Design review of a minibinder against the KH domain of Fusobacterium nucleatum Era

A lone phenylalanine stands out among the isoleucines and leucines of the binding site on this target, the type-2 KH domain of the GTPase Era from Fusobacterium nucleatum subsp. nucleatum. The site spans strands, helices and loops, with several acidic side chains alongside the hydrophobic ones. The binder is a helical protein of 68 residues. All structures and binding outcomes here are computational estimates, and none has been measured.

Target sequence: TRDEIPHSVAIEIINVERKEGKKDKFDINIYVERDSQKGIIIGKDGKMLKEIGVEARKEIEELLGEKIYLGLWVKVKD

Starting binder sequence: SELKKLKKKLIKKILDDDDDDDDDEIEKYKIIKKFTYELYKEYKGGGDDFVEFISVNIELIVIVFKKN

Co-folded model of the target and the binder:
């Protein structure tokens, strides 16, 4: 078995907004344990976090056949 | 990749589930926690796998909540 699975990252939906006739909106927190990990996920000029969001949204929209809003935030756990 | 194969399997489980109790938010979080753990087991720890792991996890969460 593998004992090296990272336990330091958690992902949580913090808000779902559904209104008839409008795109659903999902707001999601990515929790890390340290500021250094936050910097890694955000990346230079926020590029990595943006790419994660674009890739996830693209795949969700392709699967469901509808457009959504997807908001991502990175937080440090206490 | 193995993460992509696992993703497709888990999405199919979510979409094929006939149980009307899926509207229960506590049950949705239990499903997400279970599937996140399965994804962790396939995660190899590389940088490219990390981005994919996060993206797949986000996708599964959204699909669980969007299904309803």
């Amino acid at each position: 078995t593998r004992d090296e699975i990272p336990h330091s990252v958690a992902i949580e939906i913090i808000n779902v907004e559904r209104k008839e006739g409008k795109k659903d909106k999902f707001d999601i927190n990515i929790y890390v344990e340290r500021d250094s990990q936050k910097g890694i996920i955000i990346g230079k000029d926020g590029k990595m976090l943006k790419e994660i969001g674009v890739e996830a949204r693209k795949e969700i929209e392709e699967l469901l056949g509808e457009k959504i809003y997807l908001g991502l935030w990175v937080k440090v756990k206490d | 990749s193995e993460l992509k194969k696992l993703k497709k399997k888990l999405i199919k489980k979510i979409l094929d589930d006939d149980d009307d109790d899926d509207d229960d938010e506590i049950e949705k979080y239990k499903i997400i926690k279970k599937f996140t753990y399965e994804l962790y087991k396939e995660y190899k720890g590389g940088g490219d796998d990390f981005v994919e792991f996060i993206s797949v996890n986000i996708e599964l969460i959204v699909i669980v909540f969007k299904k309803n």

The binder's third helix supplies most of the starting interface, from Phe50 against target Val9 and Ile41 to Lys66 against target Phe26. Every mutation is in the binder, and each design is made from and compared with the template, meaning the best design so far.

The first design is Glu59→Asp + Ile61→Leu. On the third helix, binder Glu59 lies against target Ile60 and the like-charged target Glu59, while Ile61 rests on target Ile11 and Ile13. The pair is computed to be strongly unfavorable, and the model cannot place the binder with confidence. Aspartate keeps the charge with less carbon to pack, and leucine branches differently, so either could spoil the fit.

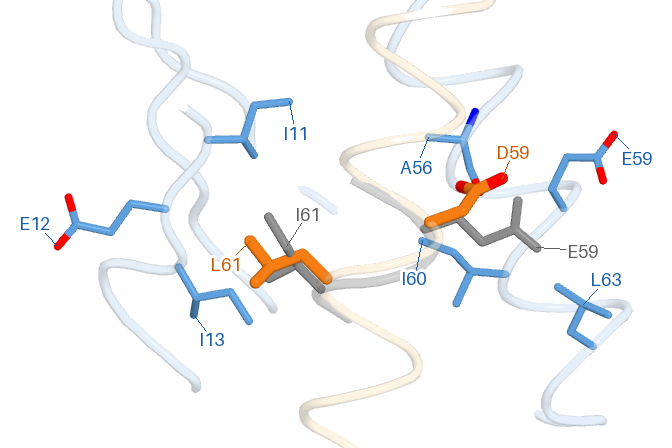
Glu59→Asp + Ile61→Leu near target Ile11, Ile13, Glu59 and Ile60, with old side chains in gray, new ones in orange and target residues in blue. Each close-up shows one of several predicted models, with close polar atoms joined by dashes; the text goes by what most predictions agree on, which may be fewer bonds.

Tyr29→Asp + Ile58→Thr alters a second-helix residue that covers target Ile13 and a third-helix residue nestled among target Ile11, Ile28, Ala56, Leu70 and Leu72. This design is predicted to bind far more weakly, with no reliable pose. Both mutations put polar groups against hydrocarbon, where shedding water is probably costly.

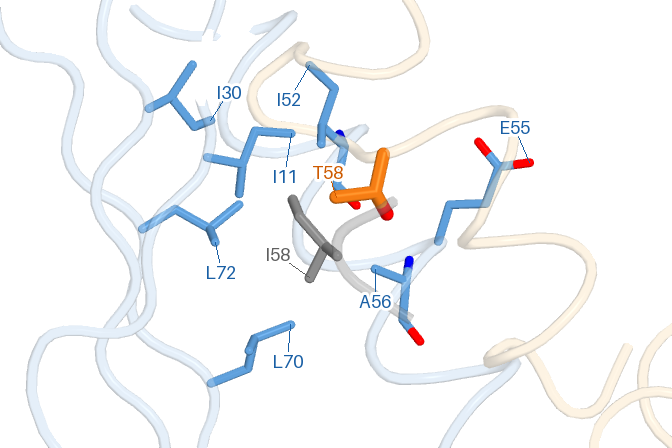
Ile58→Thr, laid onto the template's pose, among target Ile11, Ala56, Leu70 and Leu72.

Phe53→Tyr + Ser55→Ile changes two third-helix positions. Phe53 has no steady contact, and Ser55 only grazes target Ile52, Glu55 and Ala56. The result is a better predicted binder and becomes the template. Ile55 now packs against the residues that serine grazed, and Tyr53 reaches target Val9, although binder Ile54 and Ile58 ease away from target Ile11. Filling space over the target helix with a hydrophobic side chain plausibly helps, but either mutation may contribute.

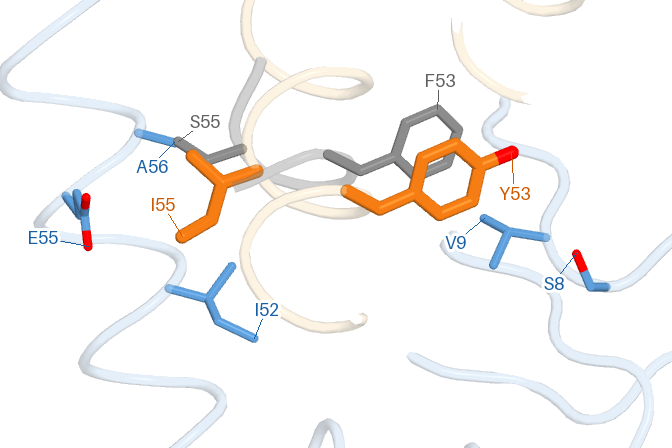
Ser55→Ile + Phe53→Tyr beside target Val9, Ile52, Glu55 and Ala56.

Next comes Tyr40→Lys + Asp49→Tyr + Glu59→Gln. Tyr40, on the second helix, brushes target Ile5, Pro6 and Ser8, and Asp49 has no lasting contact. Binder Glu59 lies on target Ala56, Glu59 and Ile60. Predicted binding is much weaker, and the placement becomes uncertain. Removing a charge repulsion might have helped, but any such benefit is hidden in this combination.

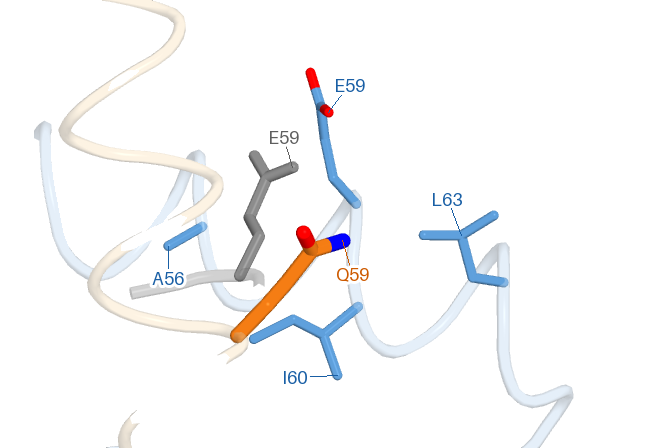
Glu59→Gln, laid onto the template's pose, near target Ala56, Glu59 and Ile60.

In Ile55→Lys + Glu59→Lys + Phe65→Leu, the first two positions face the target helix that carries Ala56, and Phe65 rests on target Ile13. The design is a far poorer predicted binder, without a dependable pose. Lysines could pair with target Glu55 and Glu59, but the lost hydrophobic cover at binder positions 55 and 65 may matter more.

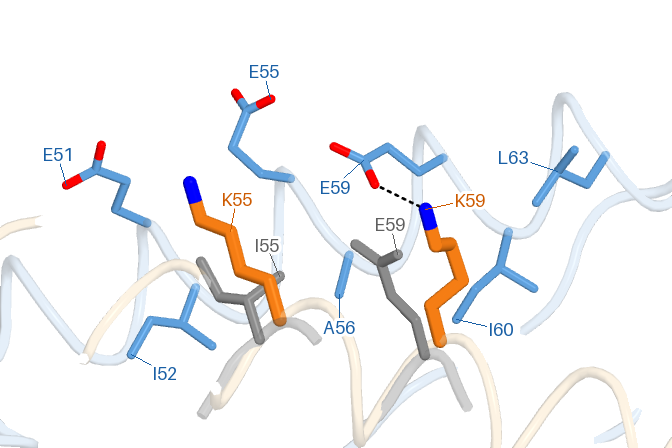
Glu59→Lys + Ile55→Lys facing target Ile52, Glu55, Ala56 and Glu59.

Val51→Thr + Glu59→Lys + Phe65→Leu repeats two of those mutations and also changes Val51, which touches target Met48 and Ile52. It too is computed to be very unfavorable, and no trustworthy complex emerges. Keeping Ile55 is thus not enough. The shared mutations are suspects, as is the new hydroxyl on a nonpolar patch.

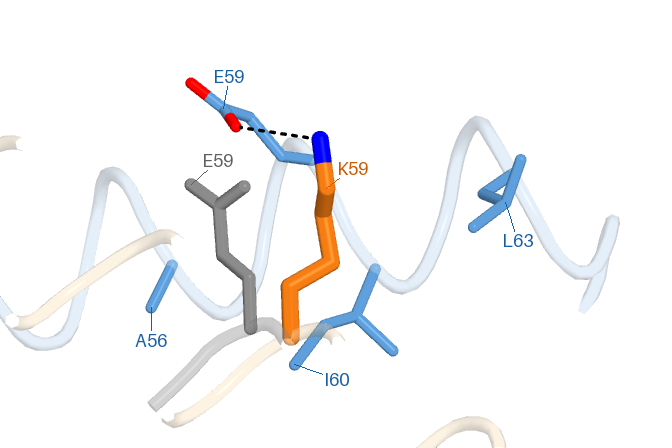
Glu59→Lys beside target Ala56, Glu59, Ile60 and Leu63.

Tyr40→Met + Ile61→Tyr + Lys66→Leu involves the light contact of Tyr40 near target Pro6 and the seat of Ile61 on target Ile11 and Ile13. Lys66 lies across target Phe26 and Leu64 and forms salt bridges with target Asp24 and Glu66. This design is predicted to bind much more weakly and cannot be positioned reliably. Tyrosine may be too bulky for the strand surface, and leucine cannot form salt bridges.

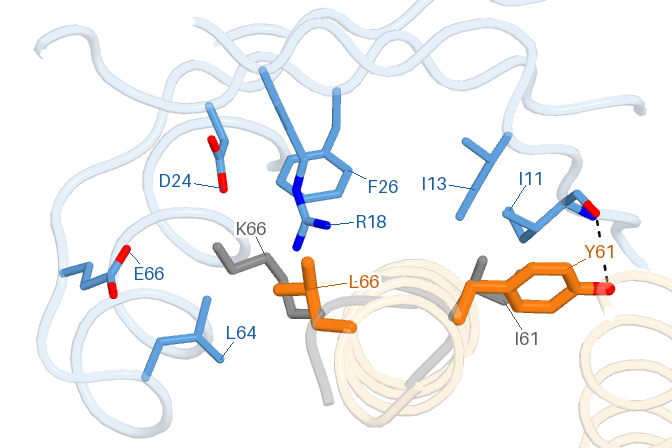
Lys66→Leu + Ile61→Tyr with target Ile11, Ile13, Asp24, Phe26 and Glu66.

With Tyr37→Ala + Tyr53→Trp + Asn57→Asp, the original residues touch target Ile5, Val9 and Ile11, respectively. The combination is computed to be highly unfavorable, leaving the pose in doubt. Removing one ring, enlarging another and placing a charge beside an isoleucine could each disturb this edge of the interface.

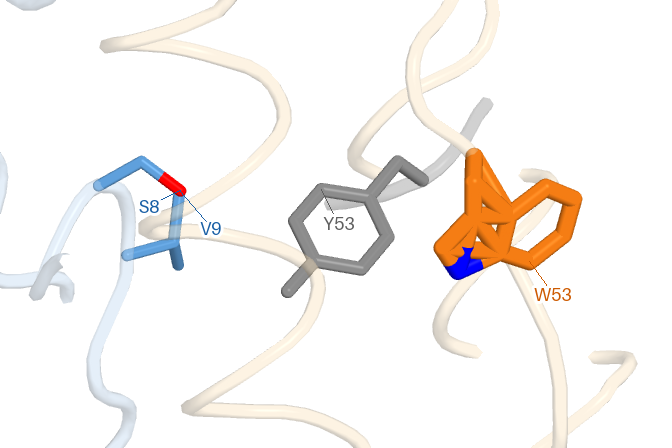
Tyr53→Trp, laid onto the template's pose, near target Ser8 and Val9.

Lys44→Ile + Glu59→Asn + Ile63→Arg changes a loop residue with no steady contact, the glutamate over target Ala56 and Ile60, and the isoleucine against target Leu63. The outcome is a much poorer predicted binder with no convincing placement. Arginine may suit that leucine poorly, and asparagine may be too short to maintain the packing at binder position 59.

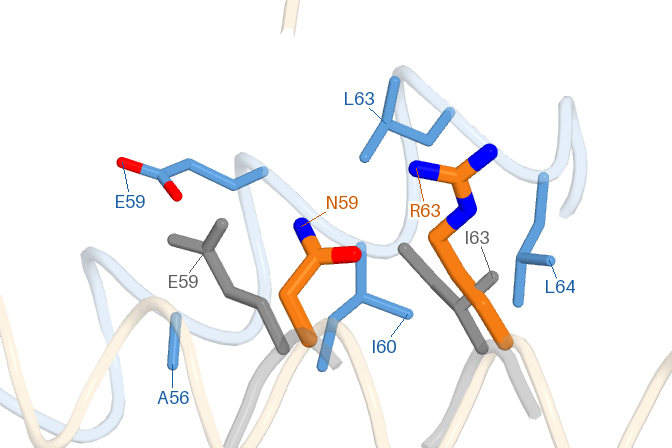
Glu59→Asn + Ile63→Arg near target Glu59, Ile60, Leu63 and Leu64.

Val51→Phe + Val56→Tyr enlarges two third-helix residues. Val51 meets target Met48 and Ile52, while Val56 has no regular partner. The design is predicted to bind more tightly and is adopted as the template. Phe51 keeps the same partners, and Tyr56 stays out of contact. Elsewhere, binder Tyr29 and Ile61 reach target Glu12, and Tyr29 hydrogen-bonds to the backbone of target Ile13, while Ile55 slips off target Ile52. The phenyl ring probably covers its patch more fully than valine, though an indirect effect of Tyr56 is possible.

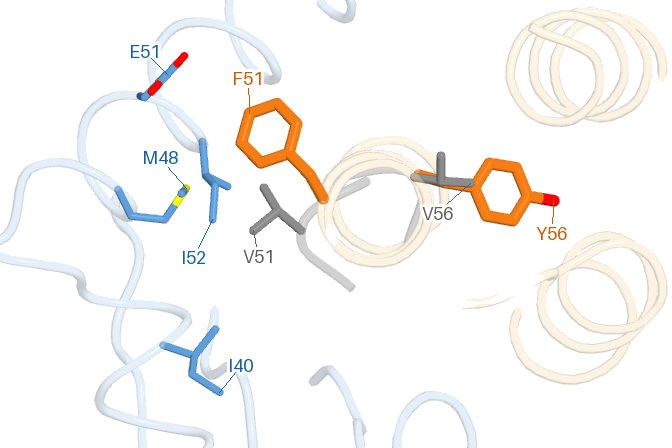
Val51→Phe + Val56→Tyr with target Ile40, Met48, Glu51 and Ile52.

Gly46→Asn + Lys66→Met pairs a loop position away from the target with the lysine that bridges target Asp24 and Glu66. Predicted binding is essentially unchanged, so the template stays. Met66 gives up the salt bridges but still packs on target Phe26, Leu64 and Glu66, and it adds target Ile68. Extra packing by a long, flexible chain may offset the lost charge pairing.

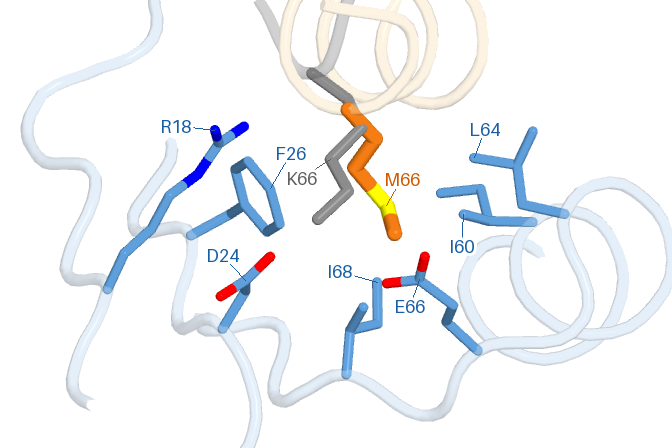
Lys66→Met among target Asp24, Phe26, Leu64, Glu66 and Ile68.

For Leu15→Tyr + Val62→Leu, the first-helix Leu15 touches target Leu63, and Val62 fits against target Phe26 and Ile60. The mutations are computed to be sharply unfavorable, and the model finds no secure pose. Both add bulk at existing contacts, so crowding at either is a reasonable guess.

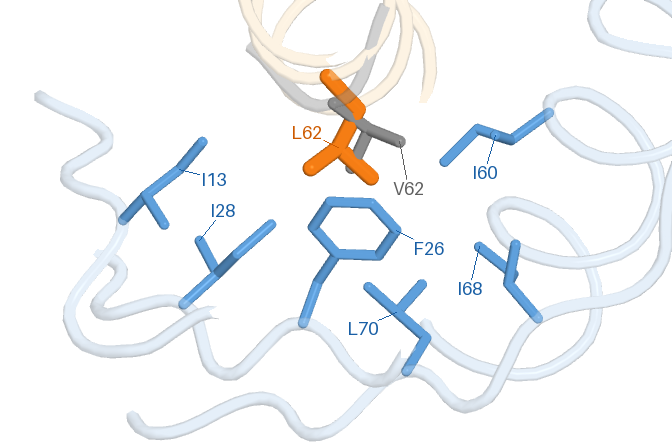
Val62→Leu surrounded by target Ile13, Phe26, Ile28 and Ile60.

Tyr40→Lys + Glu59→Gln is now tried as a pair. Tyr40 rests on target Pro6, and binder Glu59 on target Glu59 and Ile60. The design is predicted to bind about as well as the template, which is retained. Lys40 only skims target Val9. Gln59 removes the repulsion, packs on target Ala56 and Ile60, and hydrogen-bonds to the backbone of target Glu55 and Ala56, all without net gain. This casts suspicion on Asp49→Tyr in the earlier triple mutant, although that had a different template.

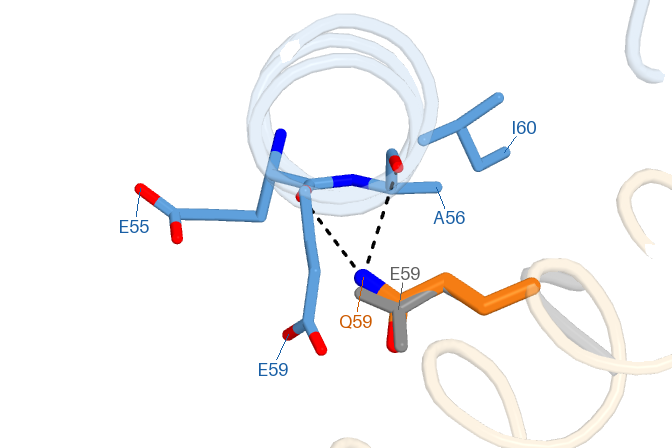
Glu59→Gln against target Glu55, Ala56, Glu59 and Ile60.

Leu15→Glu + Ile61→Met replaces the leucine on target Leu63 and the isoleucine that now spans target Ile11, Glu12, Ile13 and Ile28. This is a poorer predicted binder. Glu15 makes no steady contact, and Met61 keeps the other strand contacts but misses target Ile28. Reduced hydrophobic packing at either place could account for the drop.

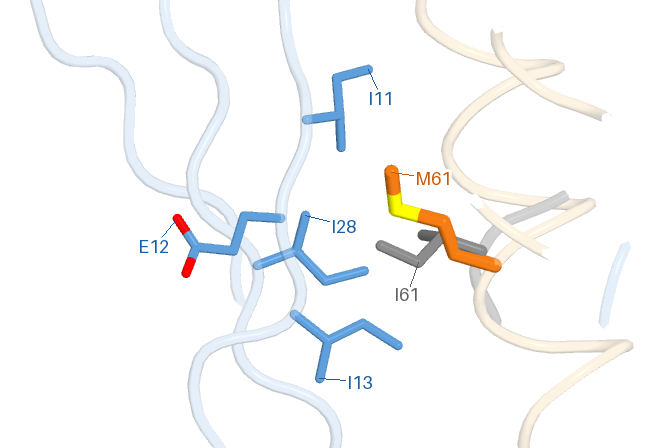
Ile61→Met over target Ile11, Glu12, Ile13 and Ile28.

In Tyr43→Leu + Ile58→Val, Tyr43 is a loop residue without a stable target contact, and Ile58 sits among target Ile11, Ala56, Leu70 and Leu72. The design is predicted to bind far more weakly. Val58 keeps those partners and Leu43 gains none, while binder Ile61 loses target Ile28. Valine may underfill the pocket, but the contacts hardly explain so large a loss.

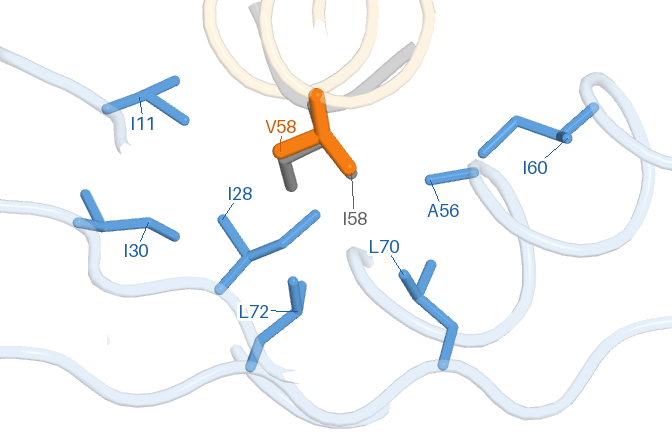
Ile58→Val among target Ile11, Ile28, Ala56, Leu70 and Leu72.

Tyr43→Arg + Tyr53→Phe changes the same loop residue along with Tyr53, which now only brushes target Pro6 and Val9. The pair is computed to be strongly unfavorable. Neither new residue holds a target contact, and the surrounding shifts match those of the previous design. Since both designs remove Tyr43, it may support the binder's own structure, though neither tests it alone.

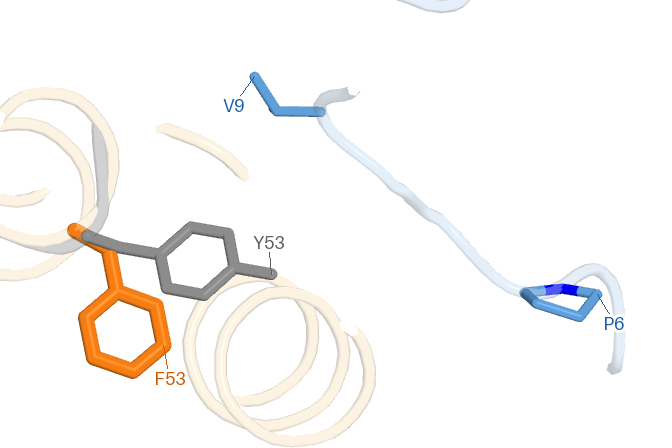
Tyr53→Phe near target Pro6 and Val9.

Tyr40→Lys + Gly47→Pro + Leu60→Ile alters the tyrosine on target Pro6, plus a loop glycine and a third-helix leucine that lack steady contacts. This design is a better predicted binder and takes over as the template. Lys40 just grazes target His7, and binder Pro47 and Ile60 stay clear of the target. Binder Ile54 regains target Ile11, and Tyr29 trades its backbone hydrogen bond for packing on target Ile13. Those shifts also appeared in the neutral designs, so they do not explain the gain. Proline may stiffen the loop leading into the third helix, but its effect is not isolated.

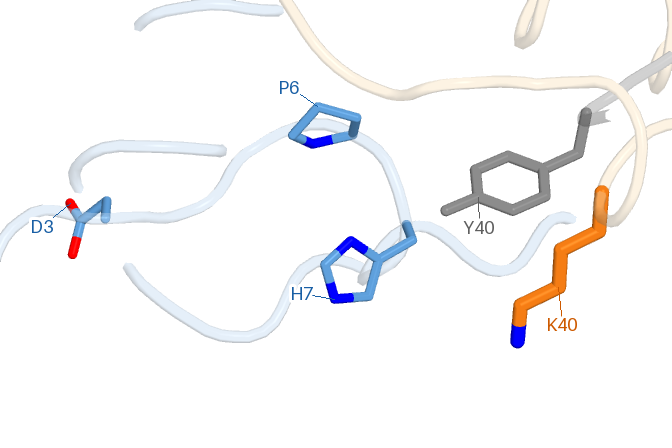
Tyr40→Lys near target Asp3, Pro6 and His7.

Asp49→Glu + Phe65→Tyr + Lys66→Leu acts on both ends of the third helix. Asp49 has no steady partner, Phe65 packs on target Ile13 and Val16 with a backbone hydrogen bond to target Arg18, and Lys66 pairs with target Asp24 and Glu66. Predicted binding becomes far weaker, with no credible pose. A hydroxyl may fit badly at binder position 65, and the salt bridges can no longer form.

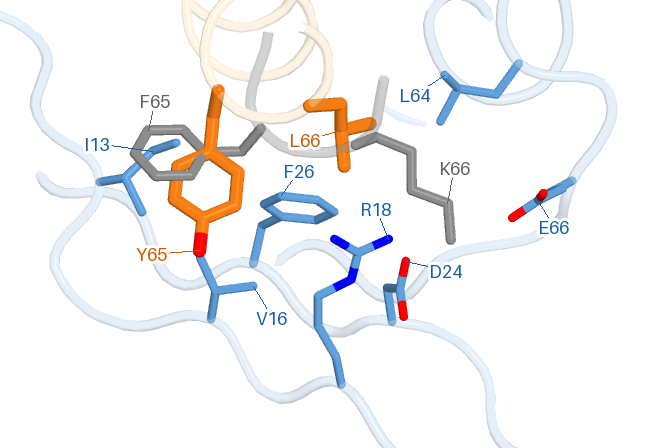
Lys66→Leu + Phe65→Tyr with target Ile13, Val16, Arg18, Asp24, Phe26 and Glu66.

Tyr29→Lys + Lys66→Leu exchanges the ring on target Ile13 and the lysine lying across target Asp24, Phe26, Leu64 and Glu66. The design is predicted to bind more weakly. Lys29 makes no steady contact, and Leu66 retains only target Phe26 and Leu64. Unlike methionine, leucine gains no new partner in exchange for the salt bridges, though the lost ring may matter as much. The pose survives, which suggests that Asp49→Glu or Phe65→Tyr contributed to the preceding, larger loss.

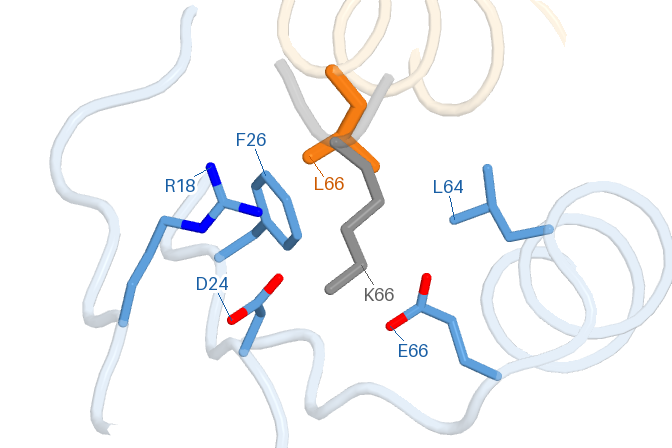
Lys66→Leu beside target Asp24, Phe26, Leu64 and Glu66.

The best design overall carries Tyr40→Lys + Gly47→Pro + Val51→Phe + Phe53→Tyr + Ser55→Ile + Val56→Tyr + Leu60→Ile. It is a far better predicted binder than the start, and its interface is modelled with confidence.

Final binder sequence: SELKKLKKKLIKKILDDDDDDDDDEIEKYKIIKKFTYELKKEYKGGPDDFFEYIIYNIEIIVIVFKKN

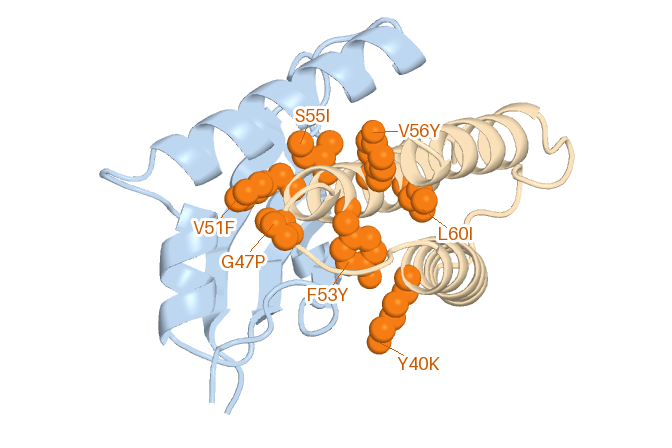
The final complex, with the target in pale blue, the binder in pale orange and the side chains that differ from the start as orange spheres.

Against this target, the predictions favor a helix with a closely fitted hydrophobic face. Binder Ile58 sits against target Ile28, Leu70 and Leu72, Ile61 against target Ile11 and Ile13, and Val62 against target Phe26 and Ile60. Every design that changed one of these β-branched residues is a poorer predicted binder, though each also carried other mutations. Binder Phe50 and Ile54 extend that face to target Ile41, and Phe65 and Tyr29 cover target Ile13. Larger hydrophobic residues are favored over target Met48, Ile52 and Ala56, as with binder Phe51 and Ile55, and target Leu63 is best met by aliphatic side chains such as binder Ile63.

At the rim, the predictions favor a long side chain at binder position 66, either lysine for the acidic neighbors or methionine for packing. They accept glutamate or glutamine at binder position 59, whereas every design with a shorter residue or lysine there fared badly. They argue against polar or charged groups on the hydrophobic face and against resizing its central residues. They also suggest keeping binder Tyr43 and Asp49, even though neither steadily touches the target.